The starting design was a 78-residue minibinder that lay against the endoribonuclease YbeY, from an Actinomycetes bacterium, using two helices and its C-terminal tail. All structures here are computer models, and every binding outcome is a prediction drawn from them rather than a measurement.

Target sequence: MSIEVTNSSGRLVPSNEVNSLLTFAMGQLELNPECDLSVGFIDDDYMTELHIKWMDEPGSTDVLSFPMDMPENVGDAVTLGDIMISPDFAAEQAKVAGHSIEHEIYILATHGLLHIIGYDHADPAEERVMFALQEDLVKKWKQSQ

Starting binder: NFFLLFFFIKFLIRKLVLSGYDFKDILIIVYEIIRKNFPGESKEFIEEMMEKLKKYVERFREYHEENKDKGGFYVYEF

Modelled complex:
């Protein structure tokens, strides 16, 4: 198990479920299960700091993803990167979206993984592909639990 | 807290690489931060942390070399 999930946010978060989900998603995406991936749950103050420093944008946000490496060959074990999530921000987004904070966090973690491995949504066609994939991964994972 | 410091060091490494620091200087900076923040820890603990962070430096330097001419896909938000 090569996924590290840590919580420095001061809030209860579904760390074990996020680990399980991303392990499942990596398998579905044919990534080596020995690839390293880290998820950090952080408070809004630290997220604001990261958002300013890396995006030059004021305020907090829900997720930032920091890619690092891609497998050159099928089965290579590489360091994929780091995903940072603010559960305080996610709680507000979950309210607006009309679902649980846990579901919002599942979407954010999966979205971060997809960015790290090269998915983007710069245009509507890419957006449809990426968002359909993240929804499918979360849905299939929930069905497998 | 240990996990917050570890993320801070990871993000500092990324900025030092992007700023053009050489490998040896980055490791010196990281080592000094660890020694200052964990003064009572065993030599083995410090060495294990340094080995993980050294790997992180190596991998991100490679990533930067591969991507520096492509407009910089170094961070994504939602």
């Amino acid at each position: 198990m090569s996924i590290e999930v840590t919580n420095s946010s001061g809030r209860l978060v579904p760390s074990n479920e996020v680990n399980s989900l991303l392990t499942f998603a990596m398998g579905q995406l044919e990534l080596n299960p020995e690839c390293d991936l880290s998820v950090g749950f952080i408070d809004d103050d630290y997220m604001t700091e990261l958002h300013i420093k890396w995006m030059d944008e004021p305020g907090s946000t829900d997720v930032l993803s920091f890619p690092m490496d891609m497998p050159e060959n099928v089965g290579d074990a590489v360091t994929l990167g780091d995903i940072m999530i603010s559960p305080d921000f996610a709680a507000e987004q979950a309210k607006v979206a009309g679902h649980s904070i846990e579901h919002e966090i599942y979407i954010l973690a999966t979205h971060g993984l997809l960015h790290i491995i090269g998915y983007d949504h710069a245009d509507p066609a890419e957006e449809r592909v990426m968002f359909a994939l993240q929804e499918d991964l979360v849905k299939k994972w929930k069905q497998s639990q | 807290n240990f996990f917050l410091l570890f993320f801070f060091i990871k993000f500092l490494i990324r900025k030092l690489v992007l700023s053009g620091y050489d490998f040896k200087d980055i490791l010196i900076i990281v080592y000094e931060i660890i020694r200052k923040n964990f003064p009572g820890e065993s030599k083995e603990f410090i060495e294990e942390m340094m080995e993980k962070l050294k790997k992180y430096v190596e991998r991100f330097r490679e990533y930067h070399e591969e991507n520096k001419d492509k407009g910089g896909f170094y961070v994504y938000e939602f």

The binder's helix 1 ran across the target's sheet toward target W54 and F66, while helix 3 rested on a target loop around M68. The tail paired backbones with the target strand at S65 and placed its last residue, F78, among target V63, I107, L108, H111 and F131. Each trial mutated the best binder so far, the parent sequence, and was compared with it.

Trial 1, F60->I, was predicted to destabilize the complex severely. Binder F60, on helix 3, had rested against target M68. A shorter, β-branched isoleucine may have covered that methionine poorly or disturbed the binder's own packing, but the variant could not be placed reliably enough to tell.

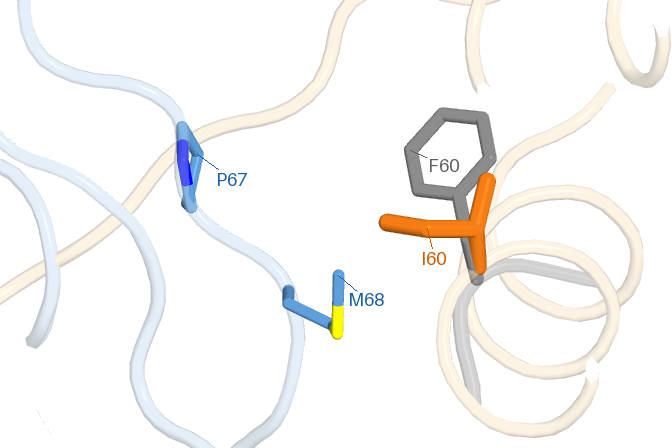
F60->I overlaid on the parent's pose near target P67 and M68, with the old side chain gray, the new one orange and target residues blue. In every panel, a dashed line is a polar contact in that particular model; a bond that most other predictions lack is treated as absent in the text.

Trial 2, R14->A + K15->E, ranked far worse and gave no dependable docking. On helix 1, R14 had lain against target W54 and F66, hydrogen bonded to the F66 and P67 backbone, and formed a salt bridge with D82. Binder K15 had touched W54 and bonded to the target's K53 backbone. Alanine cannot replace arginine's reach, and glutamate reverses lysine's charge, so either could have hurt.

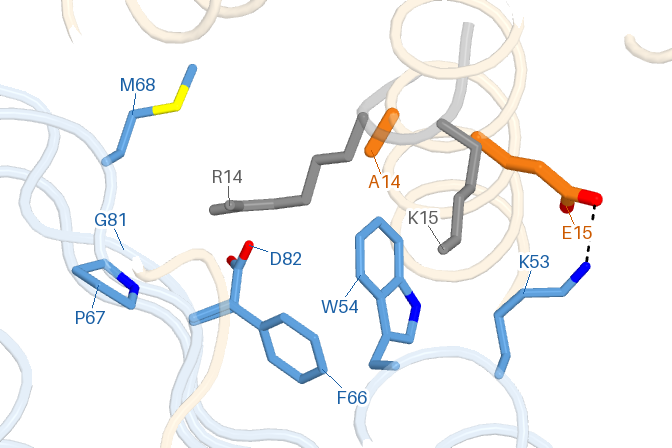
R14->A + K15->E near target K53, W54, F66, P67 and D82.

In trial 3, N1->Q + F78->K, predicted affinity was lower, and the binding mode became uncertain. Binder N1 had hydrogen bonded to target S8, and F78 had filled the largely nonpolar pocket around target V63 and L108. Burying a lysine there would probably be costly, although its effect was not separated from the N-terminal change.

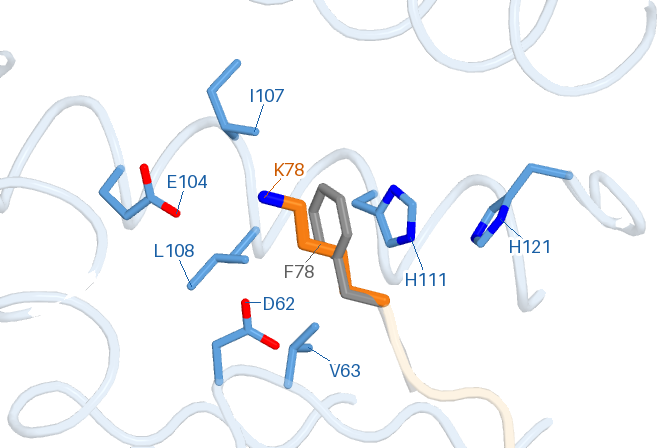
F78->K beside target V63, I107, L108 and H111.

Trial 4, K15->V + F78->Y, was expected to enhance affinity and became the parent sequence. Valine gave up the bond to the target's K53 backbone but still touched W54. Tyrosine kept most of the pocket contacts and added a hydrogen bond to target Q134, while its backbone bonded to H111 and H121. A ring with a polar tip plausibly suited this pocket, though the gain belonged to the pair.

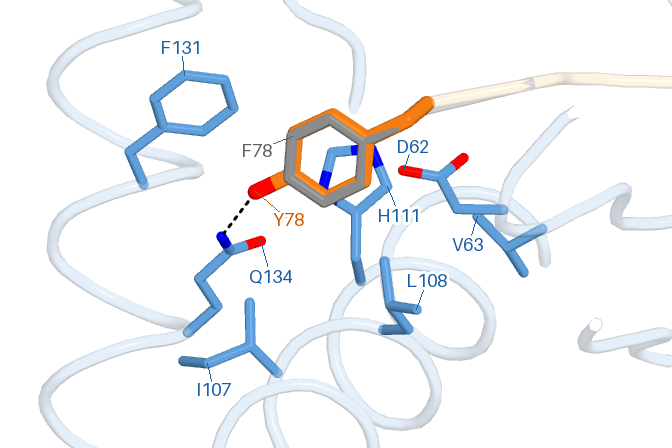
F78->Y among target V63, L108, H111, F131 and Q134.

Trial 5, F8->E, ranked better and was carried forward. The helix 1 phenylalanine had only grazed target Y46, whereas glutamate settled against it. A flexible, polar side chain may have fitted this edge of the interface better than an underused aromatic ring.

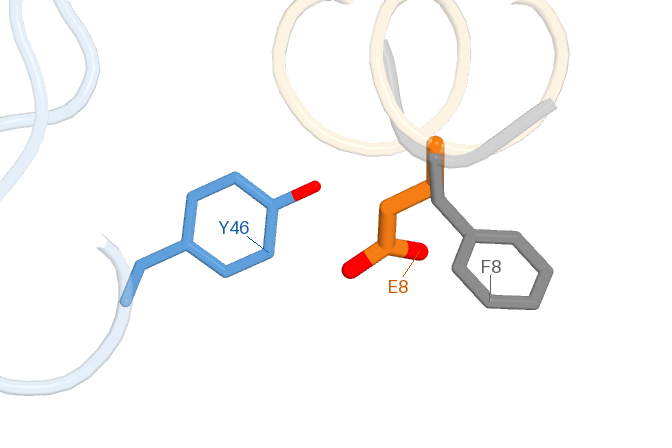
F8->E next to target Y46.

Trial 6, E66->R, left predicted affinity about the same and was not kept. On helix 3, the binder's glutamate had sat near the like-charged target D69, and arginine turned that into a salt bridge. Water may have screened both interactions enough to make the exchange unimportant.

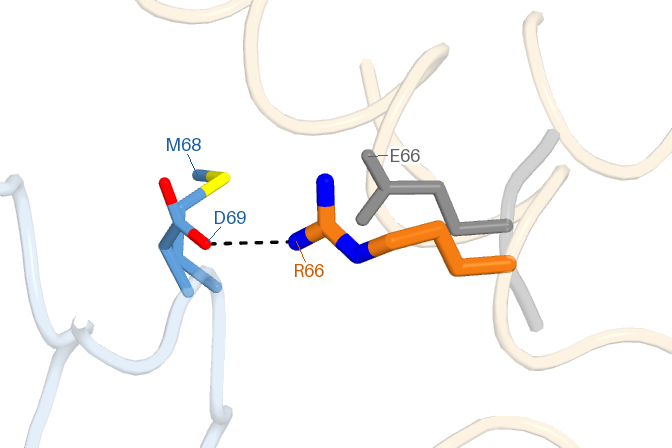
E66->R near target M68 and D69.

Trial 7, Y76->F, ranked level with the parent sequence, which stayed in place. Phenylalanine preserved the tail's backbone pairing with target S65 and its contacts with P67 and H115, suggesting that the hydroxyl contributed little. Elsewhere, a salt bridge from binder K55 to target D36 disappeared.

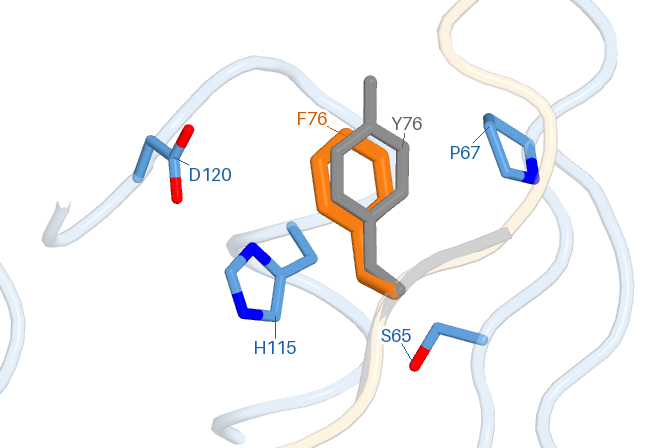
Y76->F beside target S65, P67 and H115.

Trial 8, R59->Q, made no real difference to predicted affinity and was set aside. This helix 3 position still touched target M68 but traded a salt bridge with D69 for a hydrogen bond to T79, and the binder's K55 again lost its bridge. A long polar side chain seemed sufficient, charged or not.

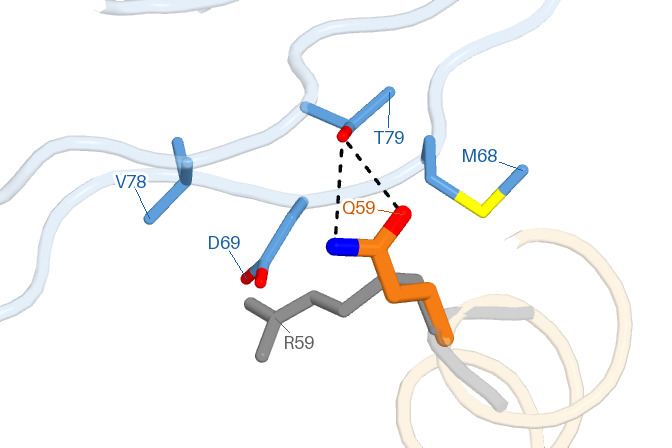
R59->Q near target M68, D69 and T79.

Trial 9, K52->E + Y74->Q, was expected to reduce affinity sharply. Binder K52, on helix 3, had no consistent partner, but glutamate there came close to target E4, which could repel it. In the tail, Y74 had only brushed target S65, F66 and P67, and glutamine's contacts were similarly faint. The tyrosine might have helped shape the tail, but this pair could not distinguish the two explanations.

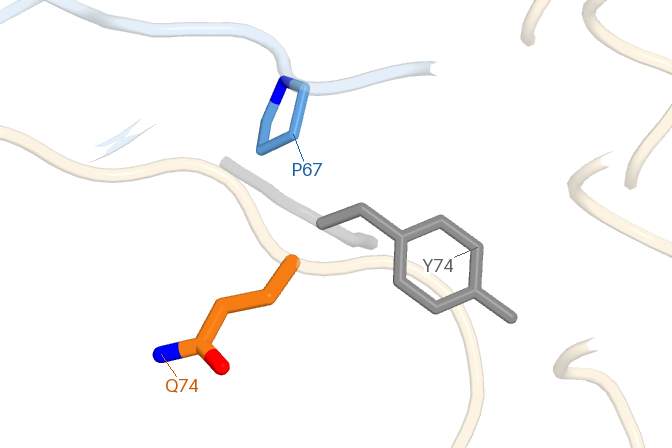
Y74->Q beside target P67.

With trial 10, F7->M + K55->Q, predicted affinity was essentially unchanged, and the parent sequence was retained. On helix 1, methionine kept contact with target D82 and M84 but lost S38 and G40. Glutamine on helix 3 gave up the D36 salt bridge. Binder F3 picked up target G40 and M84, so a neighbor may have compensated for the missing ring.

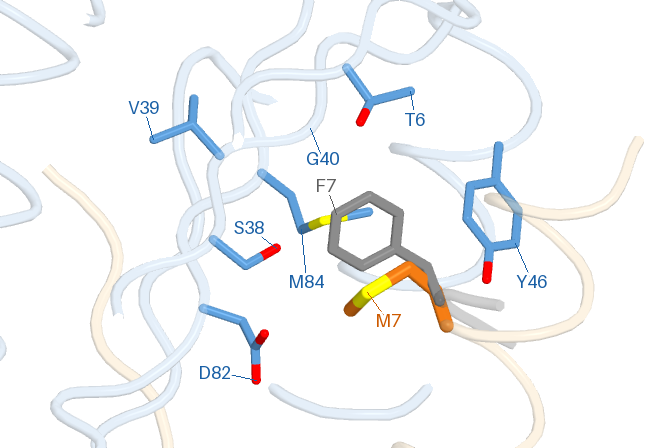
F7->M by target S38, G40, D82 and M84.

Trial 11, E8->Q + V75->D, ranked far worse, with no trustworthy placement on the target. Binder E8 had touched target Y46, and V75 in the tail had nestled among W54, M55, L64 and F66. Putting a carboxylate into that hydrophobic patch looked more damaging than swapping an acid for its amide, though neither was tested alone.

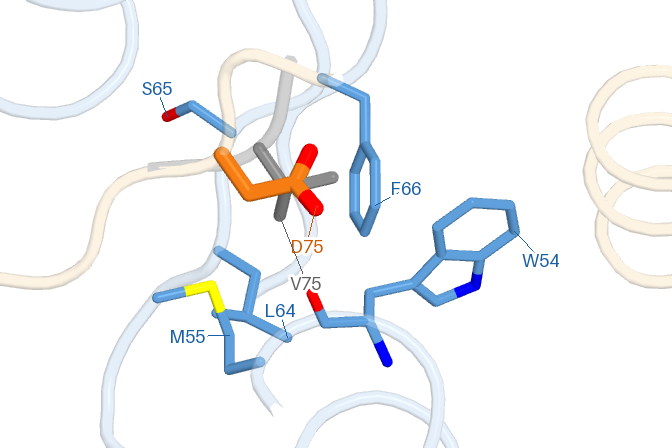
V75->D among target W54, M55, L64 and F66.

Trial 12, R14->Q + Y76->K, was predicted to destabilize the complex greatly and left its geometry unresolved. Glutamine lacks the length and charge with which R14 had met target W54, F66 and P67. Lysine could in principle keep the backbone pairing with target S65, but offers no ring for P67 and H115. Either loss might have been responsible.

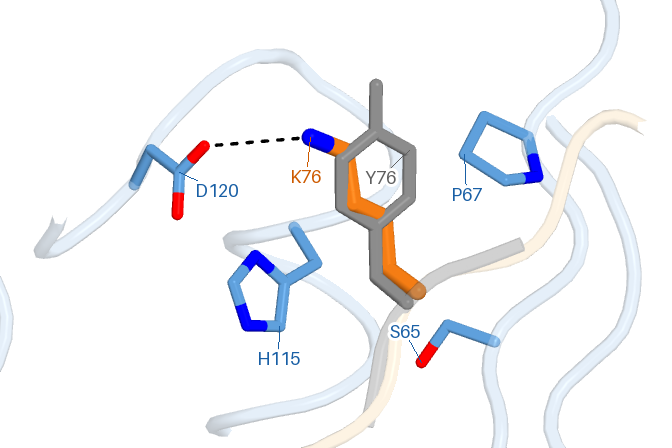
Y76->K near target S65, P67 and H115.

For trial 13, F11->M + K52->R, predicted affinity was higher, making this the new parent sequence. On helix 1, position 11 kept target F66 and exchanged L50 and M84 for W54. Binder F3 gained target G40 and M84, while F7 shifted from S38 and G40 to Y46. The flexible methionine may have let the helix reseat. Arginine at 52 found no regular partner, but an indirect contribution remained possible.

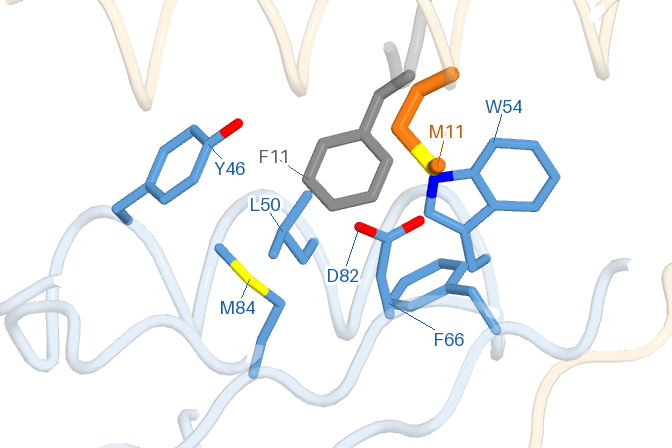
F11->M among target L50, W54, F66 and M84.

Trial 14, Y63->P, ranked much worse. The tyrosine had covered target P67, M68 and D69, and proline held none of them. Binder R59 also lost M68. Proline lacks a backbone NH and probably distorted helix 3 besides removing the ring, and a few new contacts elsewhere did not make up for it.

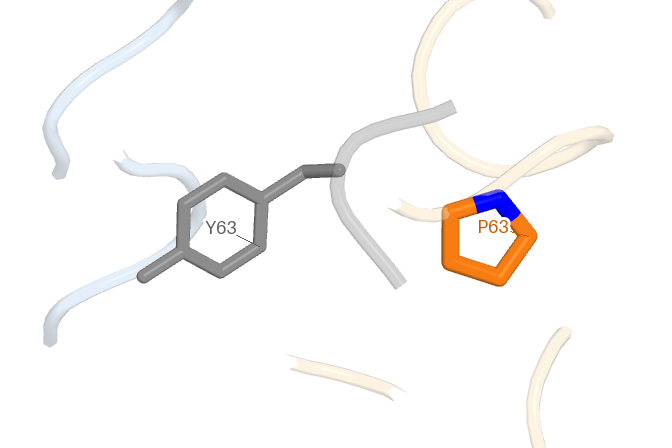
Y63->P, with the old binder overlaid on the new pose and no target residue near enough to be drawn.

Trial 15, Y74->R, was expected to reduce affinity by a large margin. Arginine formed a salt bridge with target D120, and binder R14 regained bonds to F66 and D82, while binder Y63 lost target P67. Those contacts hardly explained the drop. Both variants lacking Y74 had fared badly, which suggested a structural role for this lightly touching ring.

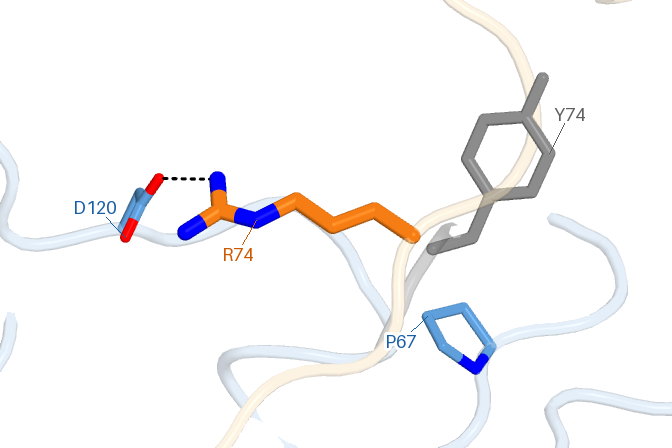
Y74->R near target P67 and D120.

Trial 16, E77->D, ranked about equal and was not adopted. The shorter tail residue still touched target M55 and bonded through its backbone to H115. It lost hydrogen bonds to H51 and T61 but also moved away from the negatively charged E57, changes that may have cancelled.

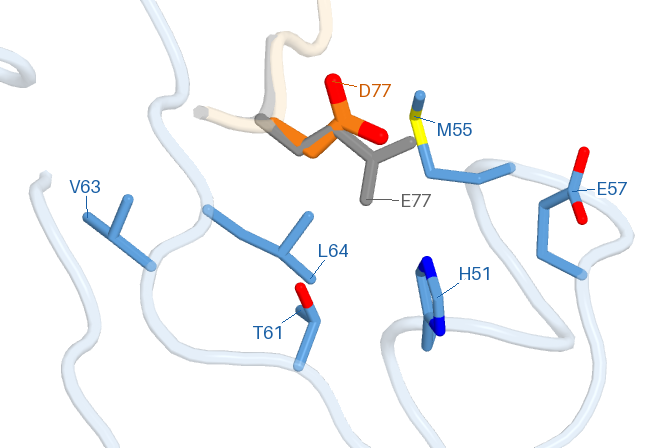
E77->D near target H51, M55, E57 and T61.

Trial 17, E66->R + F73->P, was predicted to stabilize the complex and was kept. Arginine replaced an unfavorable approach to target E72 with salt bridges to both D69 and E72. Proline maintained position 73's contact with target W54 and may have stiffened the loop leading into the tail. E66->R alone had been neutral, hinting that proline mattered, but that was on an earlier parent sequence.

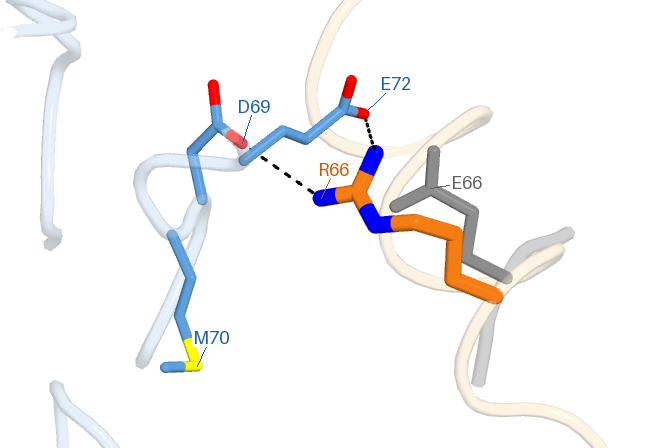
E66->R near target D69, M70 and E72.

That variant was the best overall and ranked far better than the start, with a confidently modeled interface. It carried F8->E + F11->M + K15->V + K52->R + E66->R + F73->P + F78->Y.

Final binder: NFFLLFFEIKMLIRVLVLSGYDFKDILIIVYEIIRKNFPGESKEFIEEMMERLKKYVERFREYHERNKDKGGPYVYEY

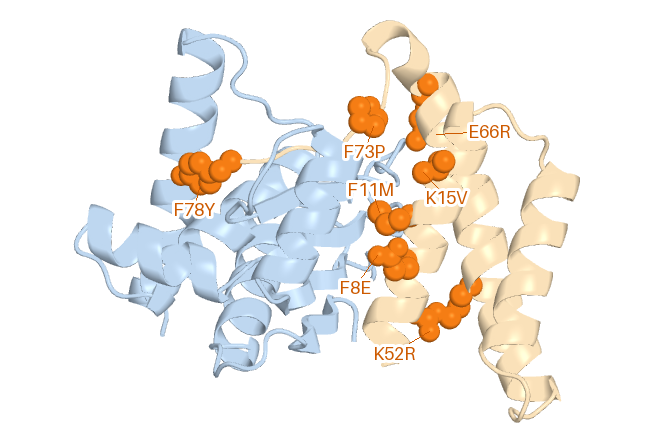
The final complex, with the target pale blue, the binder pale orange and side chains changed from the start as orange spheres.

Taken together, the predictions favored a binder that covered the target's hydrophobic patch around W54 and F66, using nonpolar residues at 11, 15, 73 and 75 alongside arginine at 14. Binder F3 and F7 covered the adjoining sheet, with methionine tolerated at 7, and glutamate at 8 suited target Y46. In the tail, the models favored backbone pairing with target S65, an aromatic residue at 76, and a ring at 78 in the V63/L108/F131 pocket, where tyrosine could also reach Q134. Binder F60, Y63 and Y74 were best left aromatic, even though 60 and 74 made little direct contact in the final model.

Arginine at binder position 66 complemented the target's acidic loop, but salt bridges alone were a poor guide to predicted affinity, and positions 55, 59 and 77 accepted other polar residues. The predictions argued against proline at 63 within helix 3 and, on the evidence of paired mutations, against replacing R14 or putting charged side chains at 75, 76 or 78.